The starting design was an antibody Fv whose heavy chain (HC) and light chain (LC) sat against an HTH arsR-type domain-containing protein from unclassified Flavobacteriales.

Target sequence: MQEKSIKIASLLKSVAHPIRIKVIRLIFENESLSVSQIHTLLNIDQPVVSLHLGILKKHGVINSKKEGKNSYYYIVNRSIIQIIEIISNDYHVN

Starting design: VH: QVQLVESGGGLIQPGGSLRLSCAVSGFTISSAFMTWVRQAPGKGLEWVSVITRGGIIGYADSVVGRFTISRDNSKNTLYLQMNSLRAEDTAVYYCASKSVSPRTGERKDYWGQGTLVTVSS VL: DIQMTQSPSTLSASVGDRVTITCRASQSINIHLAWYQQKPGKAPKLLIYDASNLQSGVPSRFSGSGSGTEFTLTISSLQPDDFATYYCQQSFLAFRYTFGQGTKVDIK

A model of the two together, with the target as the first chain:
């Protein structure tokens, strides 16, 4: 039980950043994206994008698969999208 | 309520061009993946192209360089510009949408009736 | 591209039969597989998404299973309305979707 709470807290910390929330939403909106696509869509330098993708991947929020010359990132923890959506609706519906 | 209506099909000679339109009502096309899927007479389904909510575009190898998908959000209309048409492009072309609720994960699909494109000399 | 191979290409079955259709991907697509039903002269209809999720309004006799490279559509008790052609479709990577070649289910 305590180990489960530690894992949940770690997961939540991994998404607690404005860039990471934007990246998660953007990947969800497009199913999968490469670093260069995220760079273009968010106007954020590729090294910064790669850093945040690394954090999300390390914590099991996203994964990647190489296709051709690019690695494409996709959502694996769908609960995170649902959490973000619920919180976003609360801010808009007040 | 939701309606996808394709138009612009017809008979064209090889090497010619056609522009297909898909007029959408009942939802905003920028809220969904919009796709073109074709089916040659008596054959199976073949994916042609997609434009995502974020404007990322994909093409099948058989059409890349010749076909261009686009959308006009102000007219709520999806387009397929088809250039350098070949006999093997003869098919019914379907407009289709896919959306997934971020809150529930529920998927919604909508399809048009299709429009026939015949490429023959 | 990811090749999708369905089997069988055709099958004959009677009302009440259990029907199984398989779809094999040339490389892993995780769970990103959909099943469609198509009747002559009509657009395809989504039955199953994400390998096993039943679309709203689709009868519970339809079910899907599998992950990775092997997927199955099952009709537990075939009904007259189920005679149609069935397609699998993958939507996993880089916006390059592919359909299987189709499986026609005919009345025996």
């Amino acid at each position: 039980m305590q180990e489960k709470s530690i894992k949940i807290a770690s997961l939540l910390k991994s998404v607690a950043h404005p860039i990471r929330i934007k990246v998660i939403r953007l990947i969800f909106e497009n199913e999968s994206l490469s670093v260069s696509q995220i760079h273009t869509l968010l106007n954020i330098d590729q090294p910064v994008v790669s850093l945040h993708l690394g954090i999300l991947k390390k914590h099991g929020v996203i994964n990647s698969k190489k296709e051709g010359k690019n690695s494409y990132y996709y959502i694996v923890n769908r609960s995170i999208i649902q959490i973000i959506e619920i919180i976003s609706n609360d801010y808009h519906v007040n | 309520q939701v309606q996808l209506v394709e138009s612009g099909g017809g008979l064209i000679q090889p090497g010619g061009s056609l522009r297909l339109s898909c007029a959408v009502s009942g939802f905003t096309i920028s809220s969904a993946f919009m796709t073109w899927v074709r089916q040659a007479p008596g054959k199976g389904l073949e994916w042609v192209s997609v434009i995502t909510r974020g404007g990322i575009i994909g093409y099948a190898d058989s059409v890349v360089g010749r076909f261009t998908i686009s959308r006009d959000n102000s007219k709520n209309t999806l387009y397929l510009q088809m250039n350098s048409l070949r006999a093997e492009d003869t098919a019914v072309y379907y407009c289709a949408s896919k959306s997934v609720s971020p809150r529930t994960g529920e998927r919604k699909d909508y399809w048009g009736q299709g429009t026939l494109v015949t490429v023959s000399s | 591209d990811i090749q999708m191979t369905q089997s069988p290409s055709t099958l004959s079955a009677s009302v009440g039969d259990r029907v199984t259709i398989t779809c094999r991907a040339s490389q892993s697509i995780n769970i990103h597989l959909a099943w469609y039903q198509q009747k002559p002269g009509k657009a395809p209809k989504l039955l199953i998404y994400d390998a096993s999720n039943l679309q709203s309004g689709v009868p519970s006799r339809f079910s899907g299973s599998g992950s990775g490279t092997e997927f199955t559509l099952t009709i537990s008790s075939l009904q007259p309305d189920d005679f149609a052609t069935y397609y699998c479709q993958q939507s996993f990577l880089a916006f390059r979707y592919t359909f299987g070649q189709g499986t026609k289910v005919d009345i025996k």

Numbering runs sequentially along each chain, and residues without an HC or LC label belong to the target. HC CDR-H1 and CDR-H2 surrounded N30, near a helix end, while HC K98 and LC Y97 held loop residue E31. CDR-H3 lay across helical F28, Q82 and E85, and CDR-L3 covered strand residues K65, E67, Y72 and Y74. All structures and binding changes described here were computed, reflecting a model's assessment of each interface rather than measurement.

The first variant was HC G55K + HC I56F + LC L93Q. HC G55 had grazed N30, HC I56 had rested against N30, L33 and L41, and LC L93 against K65 and E67. The variant's predicted grip was no tighter or looser than before, so the starting design remained the running best. The phenylalanine added Q37 to its neighbours, but the lysine found no lasting partner and the glutamine only brushed the strand. Backbone hydrogen bonds gained and lost elsewhere may have cancelled out.

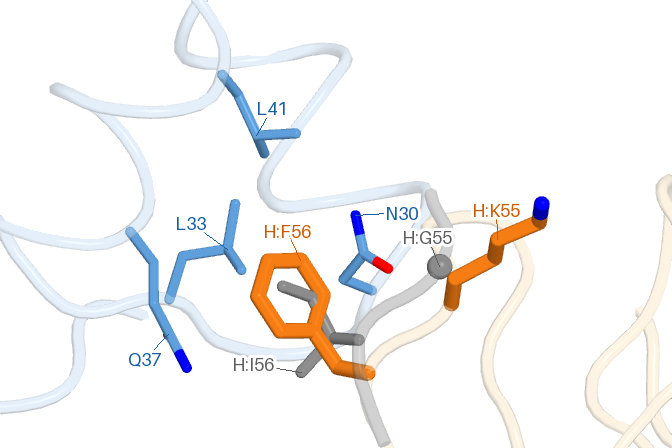
HC I56F and HC G55K near target N30, L33, Q37 and L41, with old side chains gray, new ones orange and target residues blue. The close-ups each come from a single predicted structure, whose polar contacts are dashed; the text goes by what most predictions agree on, which may be fewer bonds.

HC F33Q + LC A94T replaced a ring lying over E29, N30 and E31 and an alanine touching Y72. The pair rendered the binder less potent in the prediction and was dropped. The glutamine only skimmed E31, and the threonine met E67 instead of Y72. Losing the broad aromatic cover was a likely cost, though neither change was tested alone.

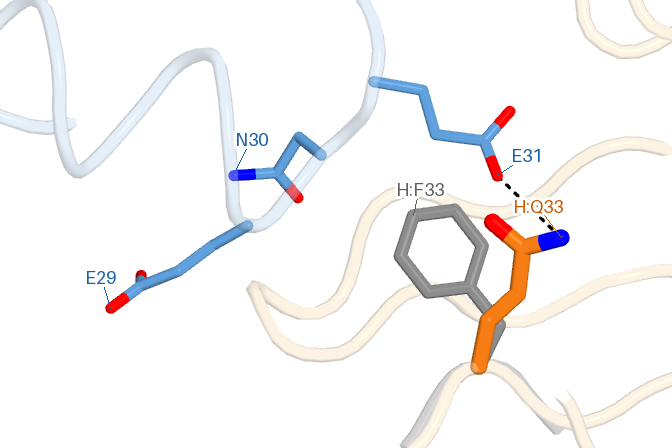
HC F33Q with target E29, N30 and E31.

In HC G54N + LC L93D, the original glycine had hydrogen-bonded to N30 through its backbone, and the leucine had touched K65 and E67. The modelled interface was plausibly far less stable, and the variant was discarded. It could not be placed reliably on the target, so its contacts offered no explanation. Repulsion between the aspartate and E67 was only a possibility.

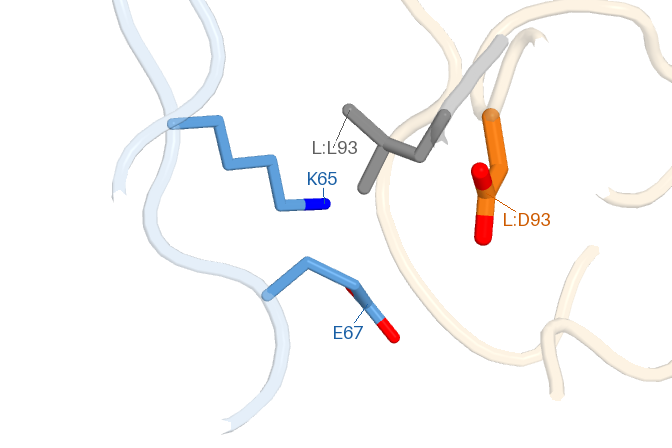
LC L93D overlaid on the earlier design's pose, with target K65 and E67.

LC F95L + LC Y97K exchanged two aromatics, the first touching N30 and the second hydrogen-bonded to E31. This variant's computed grip was much looser, leaving the running best unchanged. The lysine formed a salt bridge with E31, but the leucine merely grazed Q37, and contacts with F28 and K65 disappeared elsewhere. The charge pair apparently could not replace the two rings.

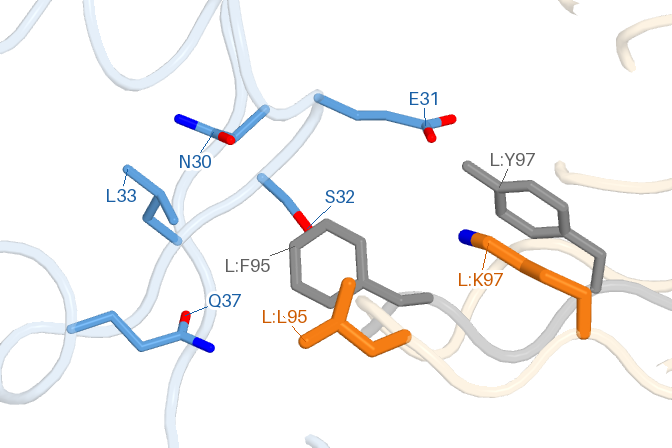
LC F95L and LC Y97K with target N30, E31, S32, L33 and Q37.

HC R103L + LC L93S altered an arginine whose backbone bonded to Q82 and the leucine beside K65 and E67. Together they were predicted to make the binder more potent, and this became the running best. The new leucine kept the backbone bond and nestled against E85 and I86. The serine hydrogen-bonded to E67, as did the backbone of LC A94. Added nonpolar burial on the helix and polar pairing on the strand could both have helped.

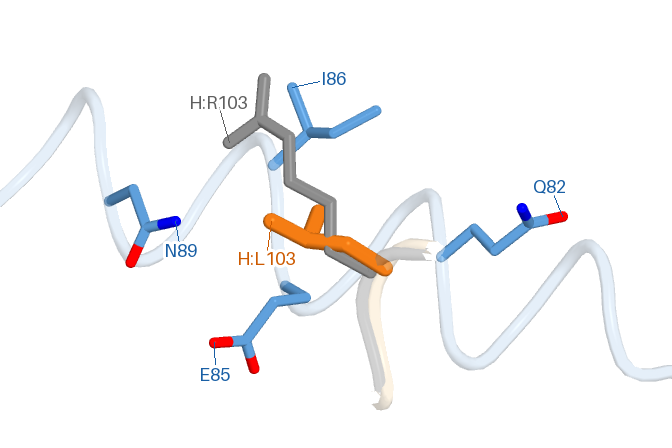
HC R103L with target Q82, E85, I86 and N89.

Next came HC G55K + LC S91K + LC F95Y. The glycine and serine had lightly touched N30 and E31, respectively, while the phenylalanine now lay against Y72. The predicted interface was plausibly as stable as before, and the running best stood. Both lysines stayed marginal. The tyrosine hydrogen-bonded to Q37 and the S32 backbone, perhaps just offsetting lost packing against Y72 and Y74.

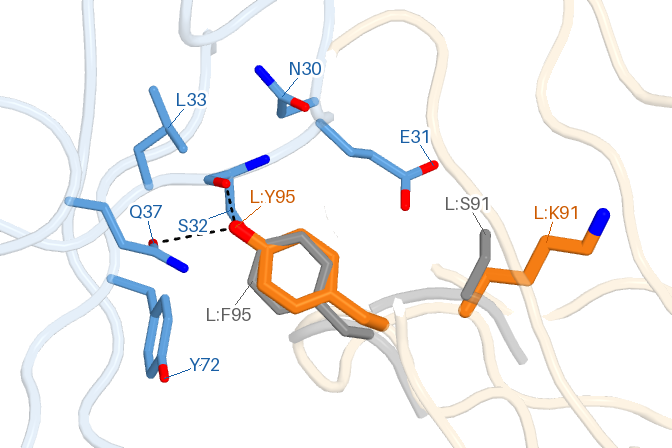
LC F95Y and LC S91K with target N30, E31, S32, L33, Q37 and Y72.

HC V100P changed a valine that leaned on F28. The variant's modelled grip was tighter, making it the running best. Proline itself made little contact with F28, but HC R53 gained a hydrogen bond to the F28 backbone and LC Y97 settled against E31. The benefit was probably indirect, since proline restricts the backbone and may have favoured a useful loop shape.

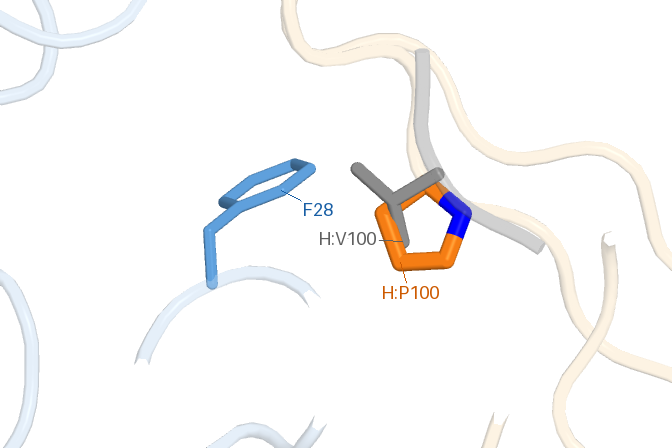
HC V100P with target F28.

HC S101T + LC I31L + LC Y97K involved a serine skimming F28, an isoleucine with no regular partner, and the tyrosine holding E31. The combination rendered the binder far less potent by prediction and was set aside. The threonine and leucine added nothing evident, while the lysine again paired with E31. Its presence in two large declines cast suspicion on it, possibly because burying a charge cost more than the salt bridge returned.

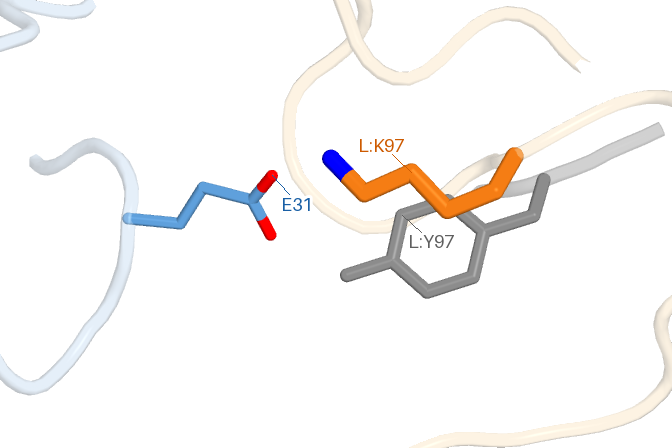
LC Y97K with target E31.

Before HC R53V + HC G54A, the arginine had touched E29 and bonded to the F28 backbone, and the glycine backbone had bonded to N30. The computed interface was plausibly less stable afterwards, so neither change was kept. Alanine preserved its bond and reached L41, but valine only grazed E29 and N30, and neighbouring CDR-H2 contacts loosened. Losing the arginine's reach seemed the likelier cause.

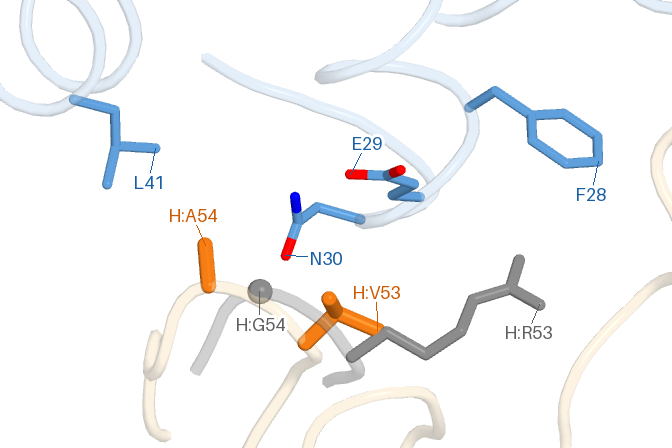
HC G54A and HC R53V with target F28, E29, N30 and L41.

HC P100L + HC P102Y replaced one proline brushing F28 and another resting on F28 and E85. The variant's expected grip was much looser, and it was rejected. The leucine made only glancing contact, the tyrosine met F28 and I81 instead of E85, and the contacts gained with HC V100P vanished. Removing both prolines may have disturbed the shape of CDR-H3.

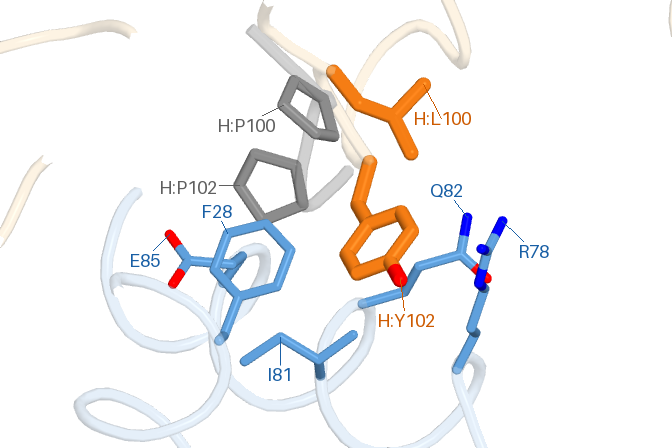
HC P102Y and HC P100L with target F28, R78, I81, Q82 and E85.

LC H32R changed a histidine that had no consistent target contact. It rendered the binder less potent in the model and was not retained. The arginine sat close to R78, and LC Y97 lost its packing against E31. Repulsion between the positive charges was a reasonable explanation.

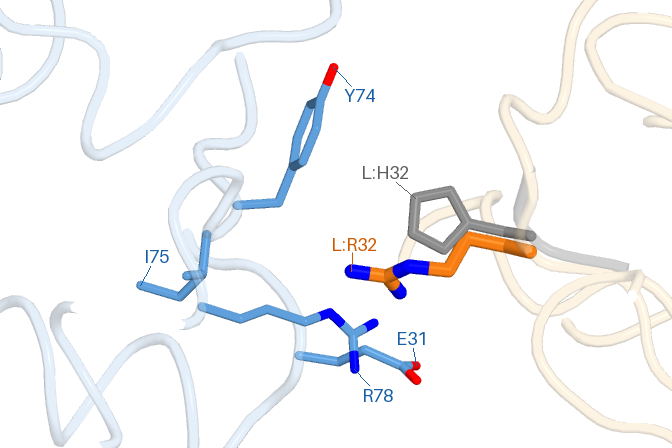
LC H32R with target E31, Y74, I75 and R78.

LC F92E replaced a ring lying against K65 and Y74, at a position whose backbone also bonded to K65. The predicted interface was plausibly far less stable, so the phenylalanine stayed. Glutamate kept the backbone bond and formed a salt bridge with K65, but gave up the packing. This lone change suggested that covering the tyrosine and the lysine's hydrocarbon stem mattered more than matching charge.

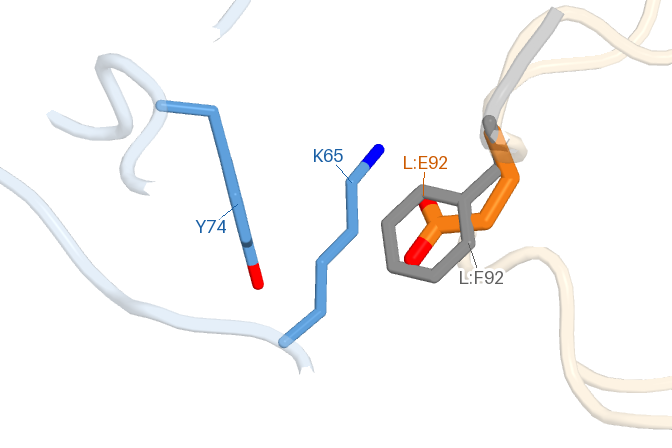
LC F92E with target K65 and Y74.

LC S93N + LC F95W enlarged a serine bonded to E67 and a phenylalanine touching Y72. The variant's computed grip was looser, and the running best held. Asparagine retained the E67 bond, while tryptophan touched Q37 and Y72 and bonded to the N30 backbone. These apparently favourable contacts did not explain the decline.

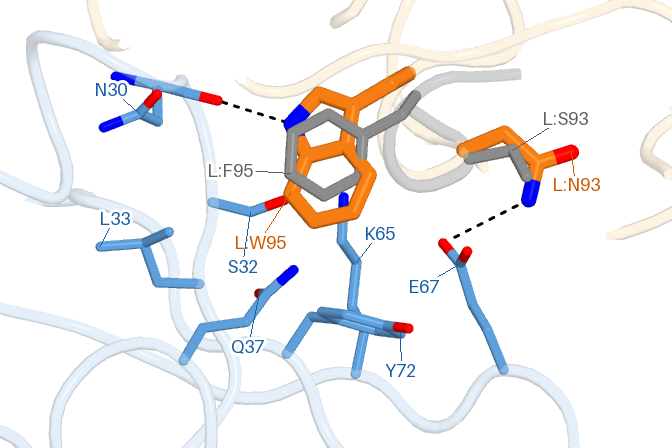
LC F95W and LC S93N with target N30, S32, L33, Q37, K65, E67 and Y72.

HC G54A + HC P100R + LC N30E changed the glycine bonded to target N30, the proline brushing F28, and an asparagine grazing Y74. The set rendered the binder more potent in the prediction and became the running best. Alanine again reached L41, and glutamate both hydrogen-bonded to Y74 and lay against it. Arginine leaned on F28 despite approaching the like-charged R78. The added contacts presumably outweighed that repulsion and some loosening of CDR-H2, though no single change could be credited.

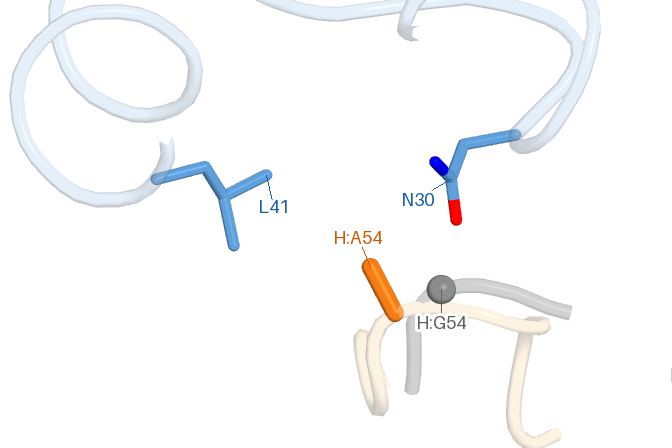
HC G54A with target N30 and L41.

HC A54S + HC L103S + LC S93Y altered the alanine touching N30 and L41, the leucine against Q82, E85 and I86, and a serine now only skimming K65 and E67. The modelled interface was plausibly less stable, and the changes were dropped. HC S54 added a hydrogen bond to N30 and the tyrosine touched E67, but HC S103 largely lost hold of the helix. That loss, or LC F95 leaving Y72, may have dominated.

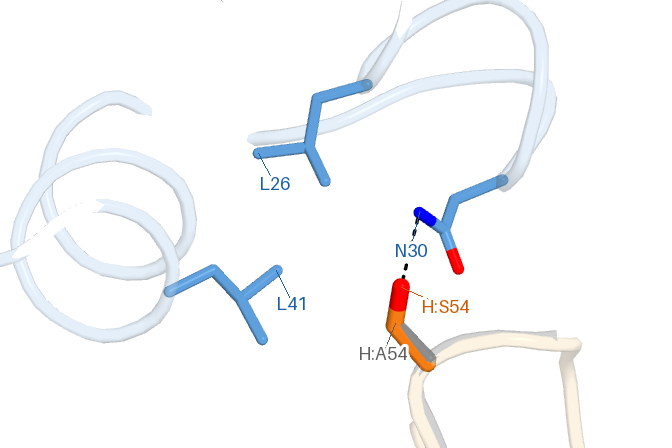
HC A54S with target L26, N30 and L41.

HC I56H + LC Y97H replaced an isoleucine now loosely touching N30, L33, Q37 and L41, and the tyrosine bonded to E31. The variant's predicted grip was looser, so the running best was kept. HC H56 rested against Q37, but LC H97 had no dependable contact, probably being too short to reach E31.

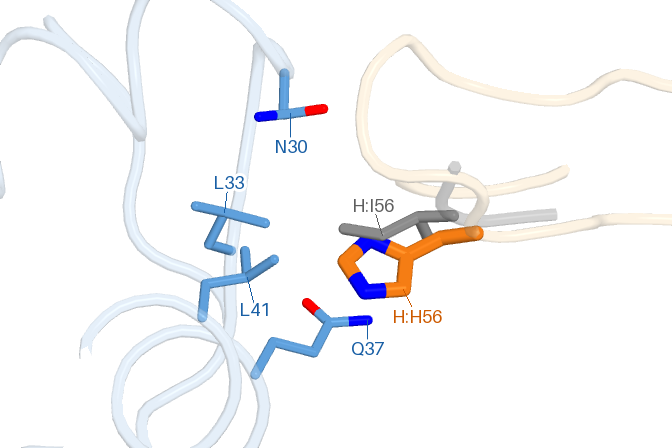
HC I56H with target N30, L33, Q37 and L41.

The best design overall carried HC G54A + HC V100R + HC R103L + LC N30E + LC L93S. Its interface was confidently modelled, and it was predicted to bind far better than the starting design.

Final design: VH: QVQLVESGGGLIQPGGSLRLSCAVSGFTISSAFMTWVRQAPGKGLEWVSVITRAGIIGYADSVVGRFTISRDNSKNTLYLQMNSLRAEDTAVYYCASKSRSPLTGERKDYWGQGTLVTVSS VL: DIQMTQSPSTLSASVGDRVTITCRASQSIEIHLAWYQQKPGKAPKLLIYDASNLQSGVPSRFSGSGSGTEFTLTISSLQPDDFATYYCQQSFSAFRYTFGQGTKVDIK

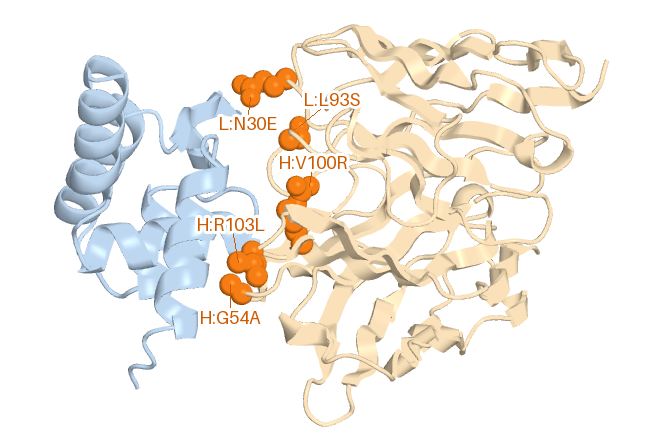
The final complex, with the target pale blue, the binder pale orange and side chains differing from the start as orange spheres.

For this target, the predictions favoured aromatic cover supported by well-placed polar groups. The clearest case was phenylalanine at LC 92, over K65 and Y74. Variants with several changes also supported HC F33 over E29 to E31, LC Y97 bonded to E31, and the long HC R53 beside E29, while HC K98 supplied a salt bridge to E31. On the helices, the preferred design had HC P102 against F28 and E85 and a nonpolar HC L103 against E85 and I86, with HC 100 accepting proline or arginine. It also had small residues at HC 54, LC 93 and LC 94, phenylalanine at LC 95 against Y72, and glutamate at LC 30 beside Y74.

The predictions argued against trading interface rings for salt bridges, replacing both CDR-H3 prolines with bulkier residues, and placing a positive charge near R78 from LC 32, where it added no compensating packing.